# Antibody design against an IclR-ED domain

A lone histidine, set in a loop, supplies the only ring-shaped side chain at this site, which is otherwise largely aliphatic and acidic. The target is an IclR-ED domain-containing protein from Candidatus Aerophobetes bacterium Ae_b3b, and the binder is an antibody Fv.

Target sequence: MQKLMEKSKETVELAILDDKEIVYIDKHESYESIRLVAHIGSRYSTLHPTAVGKVFLAYMSEEDFEYIIRERGLKQFTQNTITDAEKLKEELKEIRANGYAFDDQEVRLGVRRIAAPIFDHSKKIAGVIGIAGPTFRMRRGRKEELGRIVKQAAGEISNELGWDRSKNKT

Starting design: VH: EVQLQQSGPELVKPGASVKISCKTSGYPLVGYAYYWVKQSLGKSLEWIGGNNQLSGEITYKQFFKGKATLTVDKSSSTAYMELRSLTSEDSAVYYCARPNGFYIHGLEFWGQGTSVTVSS VL: DIVMTQSQKFMSTSVGDRVSVTCKSSQNVRYKLAWYQQKPGQSPKALIYSASNRFSGVPDHFTGSGSGTDFTLTISNVQSADLAEYFCQQGYSEPWTFGGGTKLEIK

Modelled complex:
């Protein structure tokens, strides 16, 4: 996590999904005076607008996904929030293909997030690592650069859990 | 690899206290908690309490309140459990255990156990 | 406190058999159930987390199933090395509680 904070200069967050809620289990705050702050142990039931939440949605069972959509809806937080289930499903397909998720001000204007899945030895999602920061540092043109950096950090953690990334290439 | 190394066996008299240590080594994705478990001879496992940093609390099973005291030295990655006013009922093997950081509802890592024998 | 019940204290089996160890909770613990193996003189060894997921390095002939209140550990093609005591544990609510254990024996 420290390397990711140093490379990105943004706050790094590690999360799990517990009872279909996001739980932040570790963080490394940016040294920048303007930064995003997360609280370890905080729980969030809203998944669809955040990069972390979208990664969890992309890798959960269809049954759990439909339960969340039915019970929680797709509330709008900004004009950028995805509020259409079919558009969300399309984005989740791209997340699975690219290996990272991007949140372009979908929860709060002025904030961007990028996150990637961590897999365990059984190839199941164990958690999500991501970065969060202000739009003036996390510019749209950096999406692919930052996505690769976050995806690589996620892959390193996955390897420590016994996941073999080479077996996912066919 | 994670290892939880506990302090050695204790043979003590009734009324004494013991302090059991549990040191974590290795660079794994361990959880933010230390849990302590009692196992009397031929009996099941009994949860004593834990220092759970996700909740921010030190918790004890009711019977062990006043019997056990849990502390953690973060700088040395060492947890301690002190058992006081020992009786023959406290004779058992005591384990420390820690979850993986990602699988917080189960105990992946276990110490080797510390045997405590209270002789009358 | 949530009571975890393993109704079978002893189970007899033969090498090569398929055996199922059951565990019942007094309250809904969702999928927050773990299974442990303990051999004489050893620490518990973690087998299963979240009801059905094996910990790293656990052989695939151990299978966990169930949710809510009824849980099963299935051991297929039992080997001599599988003869041990097995405990379930709920991680839903503190204090975490363990089942009374099931000892697996050869007939």
């Amino acid at each position: 996590m420290q390397k990711l904070m140093e490379k990105s200069k943004e706050t790094v967050e590690l999360a799990i999904l517990d009872d279909k809620e996001i739980v932040y289990i570790d963080k490394h705050e940016s040294y920048e005076s303007i930064r995003l702050v997360a609280h370890i142990g905080s729980r969030y039931s809203t998944l669809h607008p955040t990069a972390v939440g979208k990664v969890f949605l992309a890798y959960m069972s269809e049954e759990d996904f439909e339960y969340i959509i039915r019970e929680r809806g797709l509330k709008q937080f900004t004009q950028n929030t995805i509020t259409d289930a079919e558009k969300l499903k399309e984005e989740l397909k791209e997340i699975r293909a690219n290996g990272y998720a991007f949140d372009d001000q979908e929860v709060r204007l002025g904030v961007r997030r990028i996150a990637a899945p961590i897999f365990d030895h059984s190839k199941k999602i164990a958690g999500v690592i991501g970065i969060a920061g202000p739009t003036f540092r996390m510019r749209r043109g950096r999406k692919e650069e930052l996505g690769r950096i976050v995806k690589q950090a996620a892959g390193e953690i996955s390897n420590e859990l016994g996941w073999d990334r080479s077996k996912n290439k066919t | 690899e994670v290892q939880l190394q506990q302090s050695g066996p204790e043979l003590v008299k009734p009324g004494a206290s013991v302090k059991i240590s549990c040191k974590t080594s290795g660079y794994p994705l361990v959880g933010y908690a230390y849990y302590w478990v009692k196992q009397s001879l031929g009996k099941s496992l009994e949860w004593i309490g834990g220092n759970n940093q996700l909740s921010g609390e030190i918790t004890y099973k009711q019977f062990f309140k006043g019997k056990a005291t849990l502390t953690v030295d973060k700088s040395s990655s060492t947890a301690y459990m002190e058992l006081r006013s020992l009786t023959s009922e406290d004779s058992a093997v005591y384990y420390c255990a820690r979850p993986n950081g990602f699988y917080i509802h189960g105990l992946e890592f276990w110490g080797q156990g510390t045997s405590v024998t209270v002789s009358s | 406190d949530i009571v975890m019940t393993q109704s079978q204290k002893f189970m007899s089996t033969s090498v090569g058999d398929r055996v199922s160890v059951t565990c019942k909770s007094s309250q809904n613990v969702r999928y927050k159930l773990a299974w442990y193996q303990q051999k004489p003189g050893q620490s518990p060894k973690a087998l299963i987390y979240s009801a059905s997921n094996r910990f790293s390095g656990v052989p695939d002939h151990f299978t966990g199933s169930g949710s809510g209140t009824d849980f099963t550990l299935t051991i297929s093609n039992v080997q001599s090395a599988d003869l041990a005591e097995y405990f379930c544990q709920q991680g839903y609510s503190e204090p975490w509680t363990f089942g009374g254990g099931t000892k697996l024996e050869i007939k």

All structures here are computed, and every outcome comes from a prediction of the interface rather than a measurement. Residues are numbered sequentially along each chain, not by an antibody scheme.

In the starting model, the heavy chain covers nonpolar target residues on the strands and a helix. The light chain meets the target's D18, D19, D120, H121 and K124. Each step makes one mutation in the best design so far and is compared with that design.

## The acidic edge and the nonpolar strands

Step 1 makes light-chain Y31->W, and the modelled interaction gets weaker. The tyrosine, in CDR-L1, hydrogen-bonds to the backbone of target D19, while the tryptophan variant cannot be placed on the target with confidence. Tryptophan is larger and holds its hydrogen-bond donor in a different place, so it may be unable to reproduce that link.

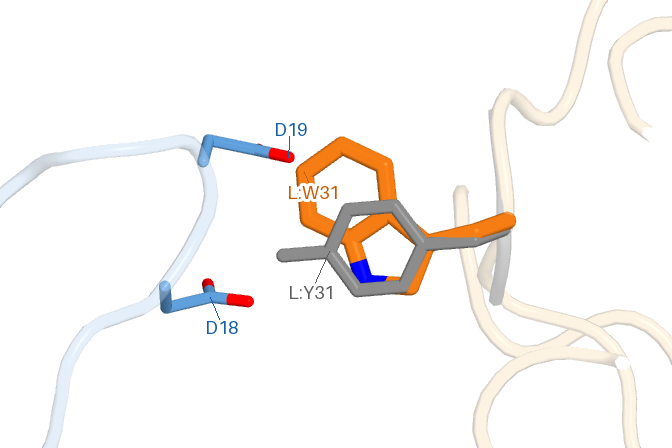
Light-chain Y31->W is overlaid on the earlier pose near target D18 and D19, with the old side chain gray, the new one orange and target residues blue. Only one of the repeated predictions is pictured each time, with dashes for its possible hydrogen bonds; the text follows the consensus of the predictions, so the two can differ.

In step 2, heavy-chain L54->F ranks lower. This CDR-H2 leucine rests against target I25 and I40. Phenylalanine is also hydrophobic, but the variant has no reliable pose, perhaps because a broad, rigid ring fits those branched side chains less well.

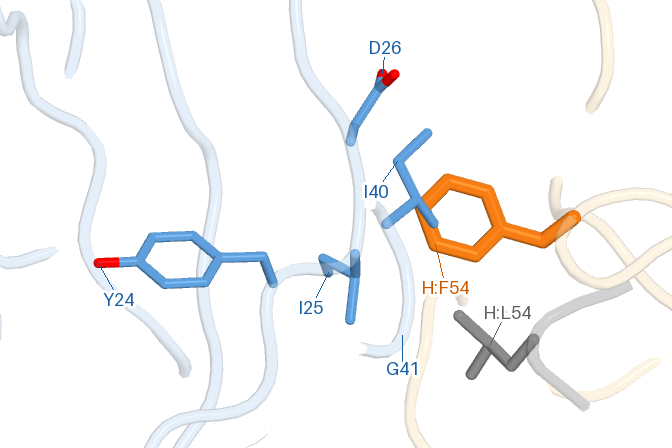
Heavy-chain L54->F is superimposed on the earlier pose beside target I25, I40 and their neighbours.

Heavy-chain F102->Y, step 3, weakens the predicted interaction. From CDR-H3, the phenylalanine reaches into a pocket formed by target L14, I16, I25, I118, A126 and G127 on the strands and I157 and L161 on a helix. With tyrosine, the binding mode becomes uncertain. None of those residues has a polar side chain, so the added hydroxyl probably lacks a partner and may lack room.

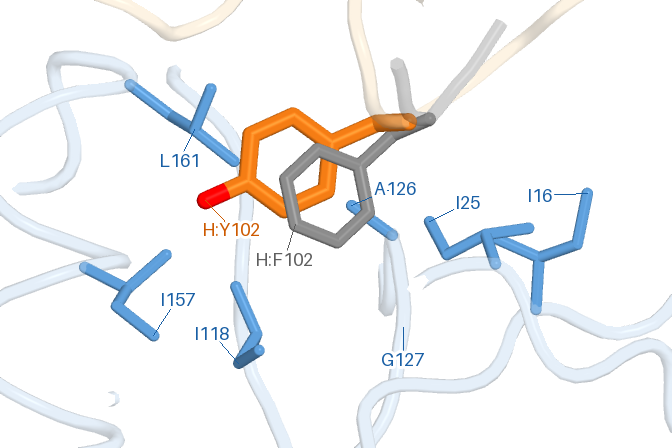
Heavy-chain F102->Y is laid onto the earlier pose among target I16, I25, I118, I157 and L161.

Step 4 tries heavy-chain F102->M, which ranks below the best design so far. Methionine keeps the position nonpolar, yet the model finds no convincing placement for the variant. A slim, flexible chain presumably fills the pocket less completely than a flat ring, suggesting that shape matters as well as hydrophobicity.

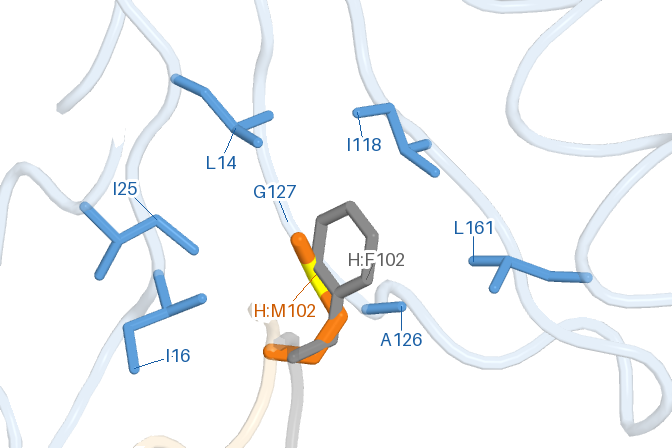
Heavy-chain F102->M is shown with target L14, I16, I25, I118 and L161.

With heavy-chain F102->D in step 5, the modelled interaction is weaker. The ring's contacts across the pocket give way to an unresolved pose. Aspartate is short and charged, and taking its carboxylate out of water to sit among leucines and isoleucines is likely to be costly.

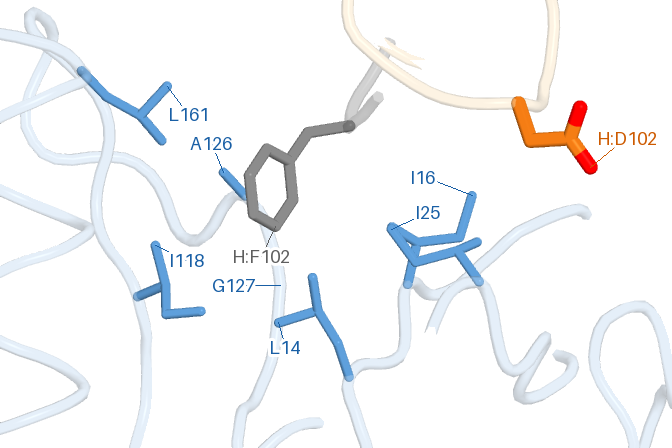
Heavy-chain F102->D is overlaid on the earlier pose, surrounded by target L14, I16, I25, I118 and L161.

## The histidine loop and the neighbouring strands

Step 6 makes light-chain F55->Y, and the modelled interaction gets stronger. This CDR-L2 residue only grazes target H121, both before and after, so the contacts do not explain the gain. The flanking light-chain R54 and S56 are the residues that hydrogen-bond to H121 in the starting model. Light-chain Y55 is carried forward.

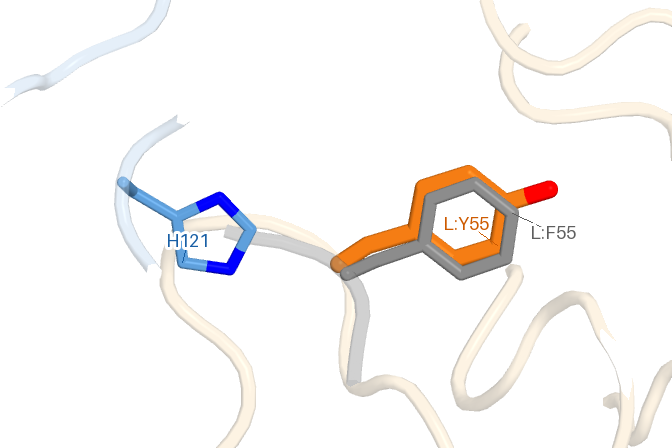
Light-chain F55->Y is shown next to target H121.

In step 7, heavy-chain F102->S ranks much lower. The phenylalanine spans the pocket from the strands to the helix, whereas the serine variant has no dependable pose. Serine would leave most of that space empty and put a hydroxyl in nonpolar surroundings, and either could contribute.

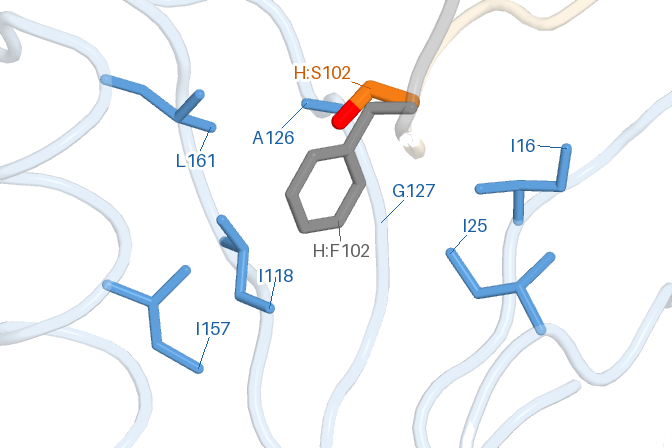
Heavy-chain F102->S is laid onto the earlier pose with target I16, I25, I118, I157 and L161.

Light-chain Y49->S, step 8, makes the predicted interaction far weaker. This framework tyrosine, just before CDR-L2, hydrogen-bonds to target D120. With serine, the model cannot settle on a complex. Serine keeps a hydroxyl but loses the ring's reach and bulk, and this mutation alone cannot say which loss matters.

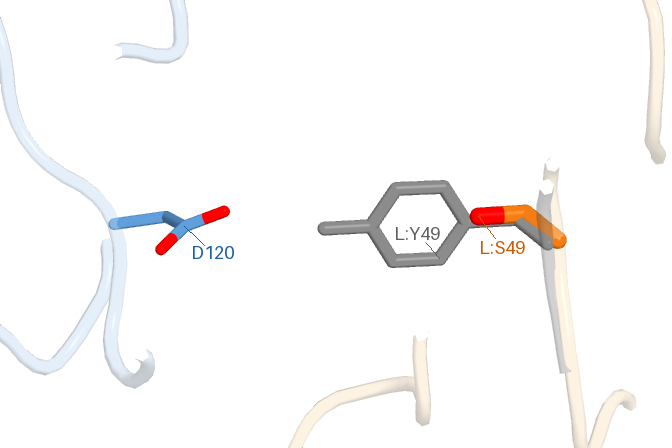
Light-chain Y49->S is superimposed on the earlier pose near target D120.

Step 9 brings heavy-chain Y32->F and a steep fall in rank. The CDR-H1 tyrosine lies against target I25 and D26 and hydrogen-bonds to D26, while the phenylalanine variant is not docked with any certainty. Only the hydroxyl has been removed, which suggests that the aspartate needs a polar partner here and that a ring alone is not enough.

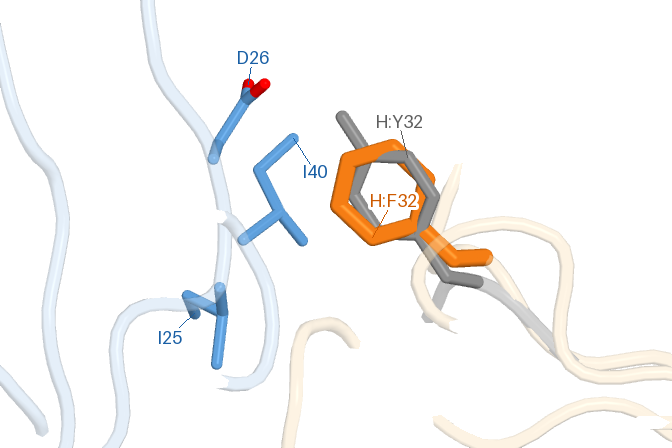
Heavy-chain Y32->F is overlaid on the earlier pose beside target I25, D26 and I40.

For heavy-chain F102->A in step 10, the modelled interaction is much weaker. Alanine removes the ring that touches the pocket walls, and no trustworthy pose remains. Since it adds neither charge nor polarity, lost nonpolar packing appears sufficient to cause a large drop.

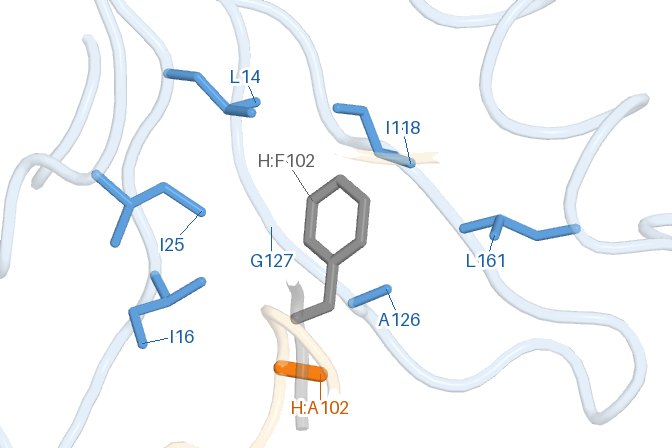
Heavy-chain F102->A is shown among target L14, I16, I25, I118 and L161.

## The strand face around target I25 and D26

Step 11 makes heavy-chain G101->I, which ranks higher. The CDR-H3 glycine makes only glancing contact with target I16 and I25, whereas isoleucine sits against I25. The gain plausibly comes from covering more nonpolar surface beside heavy-chain F102, though replacing glycine may also stiffen the loop. Heavy-chain I101 joins light-chain Y55 in the best design so far.

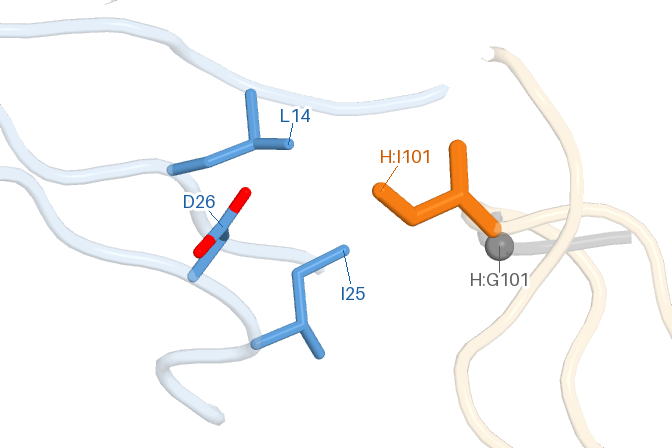
Heavy-chain G101->I is shown with target L14, I25 and D26.

In step 12, heavy-chain Y32->K makes the modelled interaction far stronger. The tyrosine's hydrogen bond and packing with target D26 are replaced by a salt bridge to the same residue. Elsewhere, heavy-chain L54 gains contact with target V23 and loses it with I40, so the effect may not be purely local.

Read together with the phenylalanine variant, this suggests that target D26 favors a hydrogen-bond donor, especially a positively charged one, and that the ring is dispensable. Heavy-chain K32 is kept.

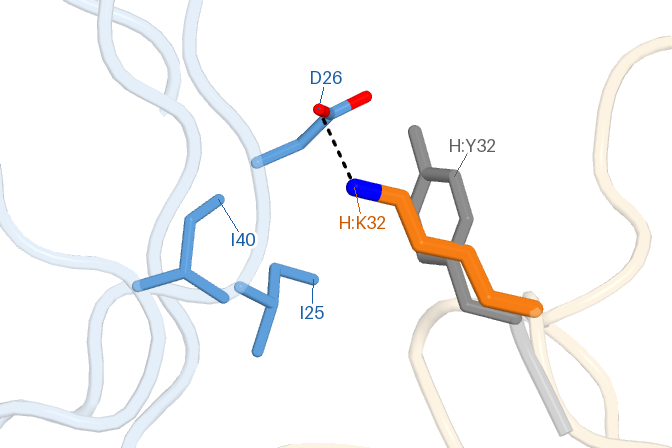
Heavy-chain Y32->K is shown alongside target I25, D26 and I40.

## The helix, the pocket and target D120

Heavy-chain P28->T, step 13, leaves the ranking essentially unchanged. The CDR-H1 proline just brushes target E160, and threonine makes no consistent contact with the target. The position seems too peripheral for this exchange to matter, and the proline stays.

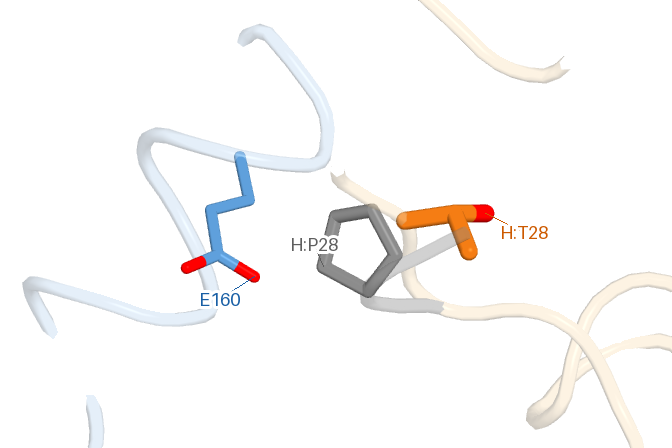
Heavy-chain P28->T is shown near target E160.

Step 14 repeats heavy-chain F102->D, now in the design carrying heavy-chain I101 and K32 and light-chain Y55, and it ranks far lower. The phenylalanine's pocket contacts are again replaced by an uncertain pose. Gains elsewhere apparently cannot make up for a short, charged side chain in this nonpolar space.

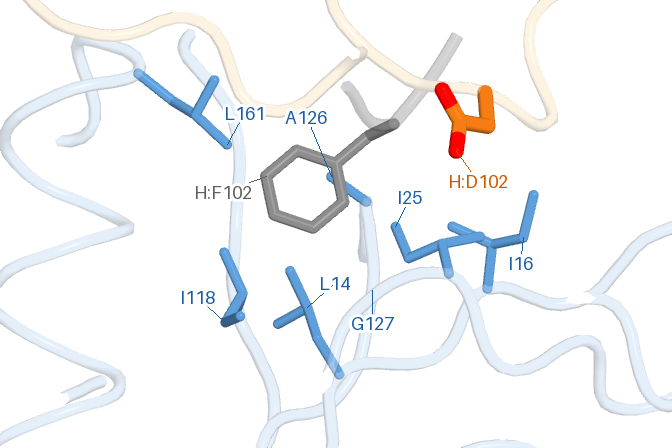
Heavy-chain F102->D is laid onto the earlier pose with target L14, I16, I25, I118 and L161.

With light-chain Y49->W in step 15, the modelled interaction holds about level. Tyrosine hydrogen-bonds to target D120, while tryptophan makes only slight contact with it, so that bond appears expendable in this design. Given the large loss with serine, aromatic bulk may be what counts, perhaps by supporting nearby antibody loops, although the two variants are tested in different backgrounds. The tyrosine is retained.

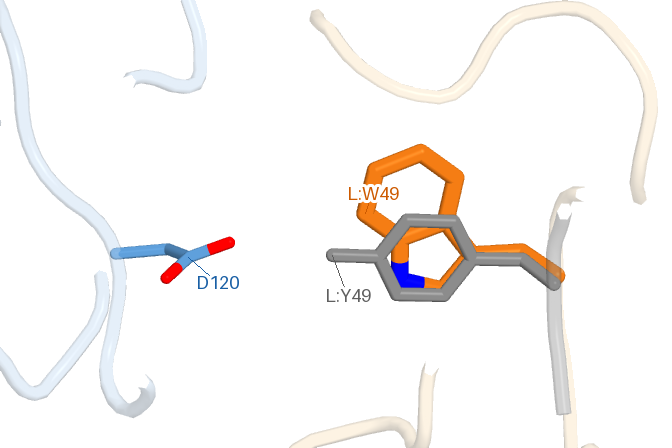
Light-chain Y49->W is shown beside target D120.

Step 16 makes heavy-chain L29->V, which ranks about the same. The CDR-H1 leucine lies along the target helix, touching I157, E160 and L161. The shorter valine keeps E160 and L161 but no longer reaches I157, suggesting that this contact adds little. The leucine remains in place.

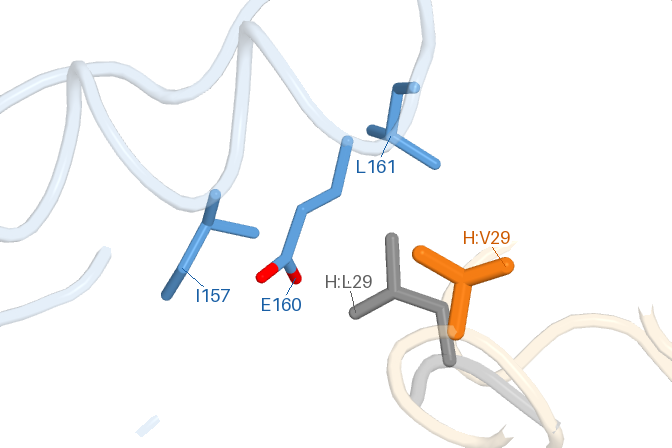
Heavy-chain L29->V is shown against target I157, E160 and L161.

## What the target favors

The best design overall is the one from step 12, combining light-chain F55->Y, heavy-chain G101->I and heavy-chain Y32->K. It ranks far above the starting design, and its interface is predicted with confidence. In this model, the closest target partner of heavy-chain I101 is L14 rather than I25, still on the nonpolar strand face.

Final design: VH: EVQLQQSGPELVKPGASVKISCKTSGYPLVGKAYYWVKQSLGKSLEWIGGNNQLSGEITYKQFFKGKATLTVDKSSSTAYMELRSLTSEDSAVYYCARPNIFYIHGLEFWGQGTSVTVSS VL: DIVMTQSQKFMSTSVGDRVSVTCKSSQNVRYKLAWYQQKPGQSPKALIYSASNRYSGVPDHFTGSGSGTDFTLTISNVQSADLAEYFCQQGYSEPWTFGGGTKLEIK

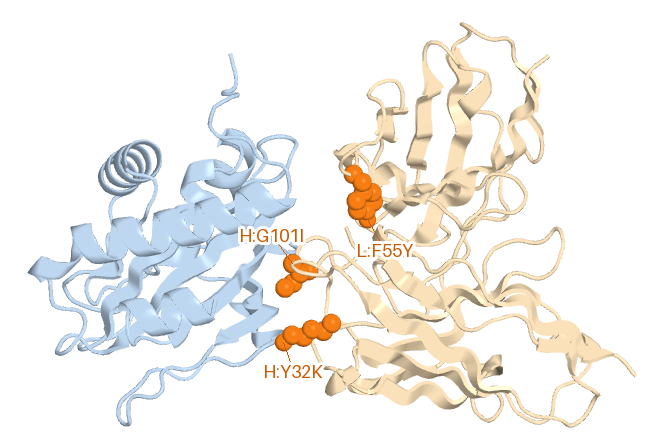
The whole final complex shows the target in pale blue, the binder in pale orange and the side chains that differ from the start as orange spheres.

The predictions favor phenylalanine at heavy-chain 102, filling the pocket between the target's strands and helix. Tyrosine, methionine, aspartate, serine and alanine all rank lower there. Around it they favor aliphatic side chains: isoleucine over glycine at heavy-chain 101, leucine over phenylalanine at heavy-chain 54, and either leucine or valine at heavy-chain 29.

At the acidic border, the predictions favor polar partners, above all lysine at heavy-chain 32 opposite target D26. The model also pairs light-chain R30 with target D19, light-chain K32 with target D18 and D19, and heavy-chain H105 with target D18, although no step tests these positions. Tyrosine is preferred to tryptophan at light-chain 31.

Near target D120 and H121, the predictions favor a large aromatic residue at light-chain 49 and, for reasons the contacts leave open, tyrosine at light-chain 55. The changes they most strongly disfavor are emptying the pocket or placing a charge in it, facing target D26 with a purely nonpolar ring, and shrinking light-chain 49 to serine.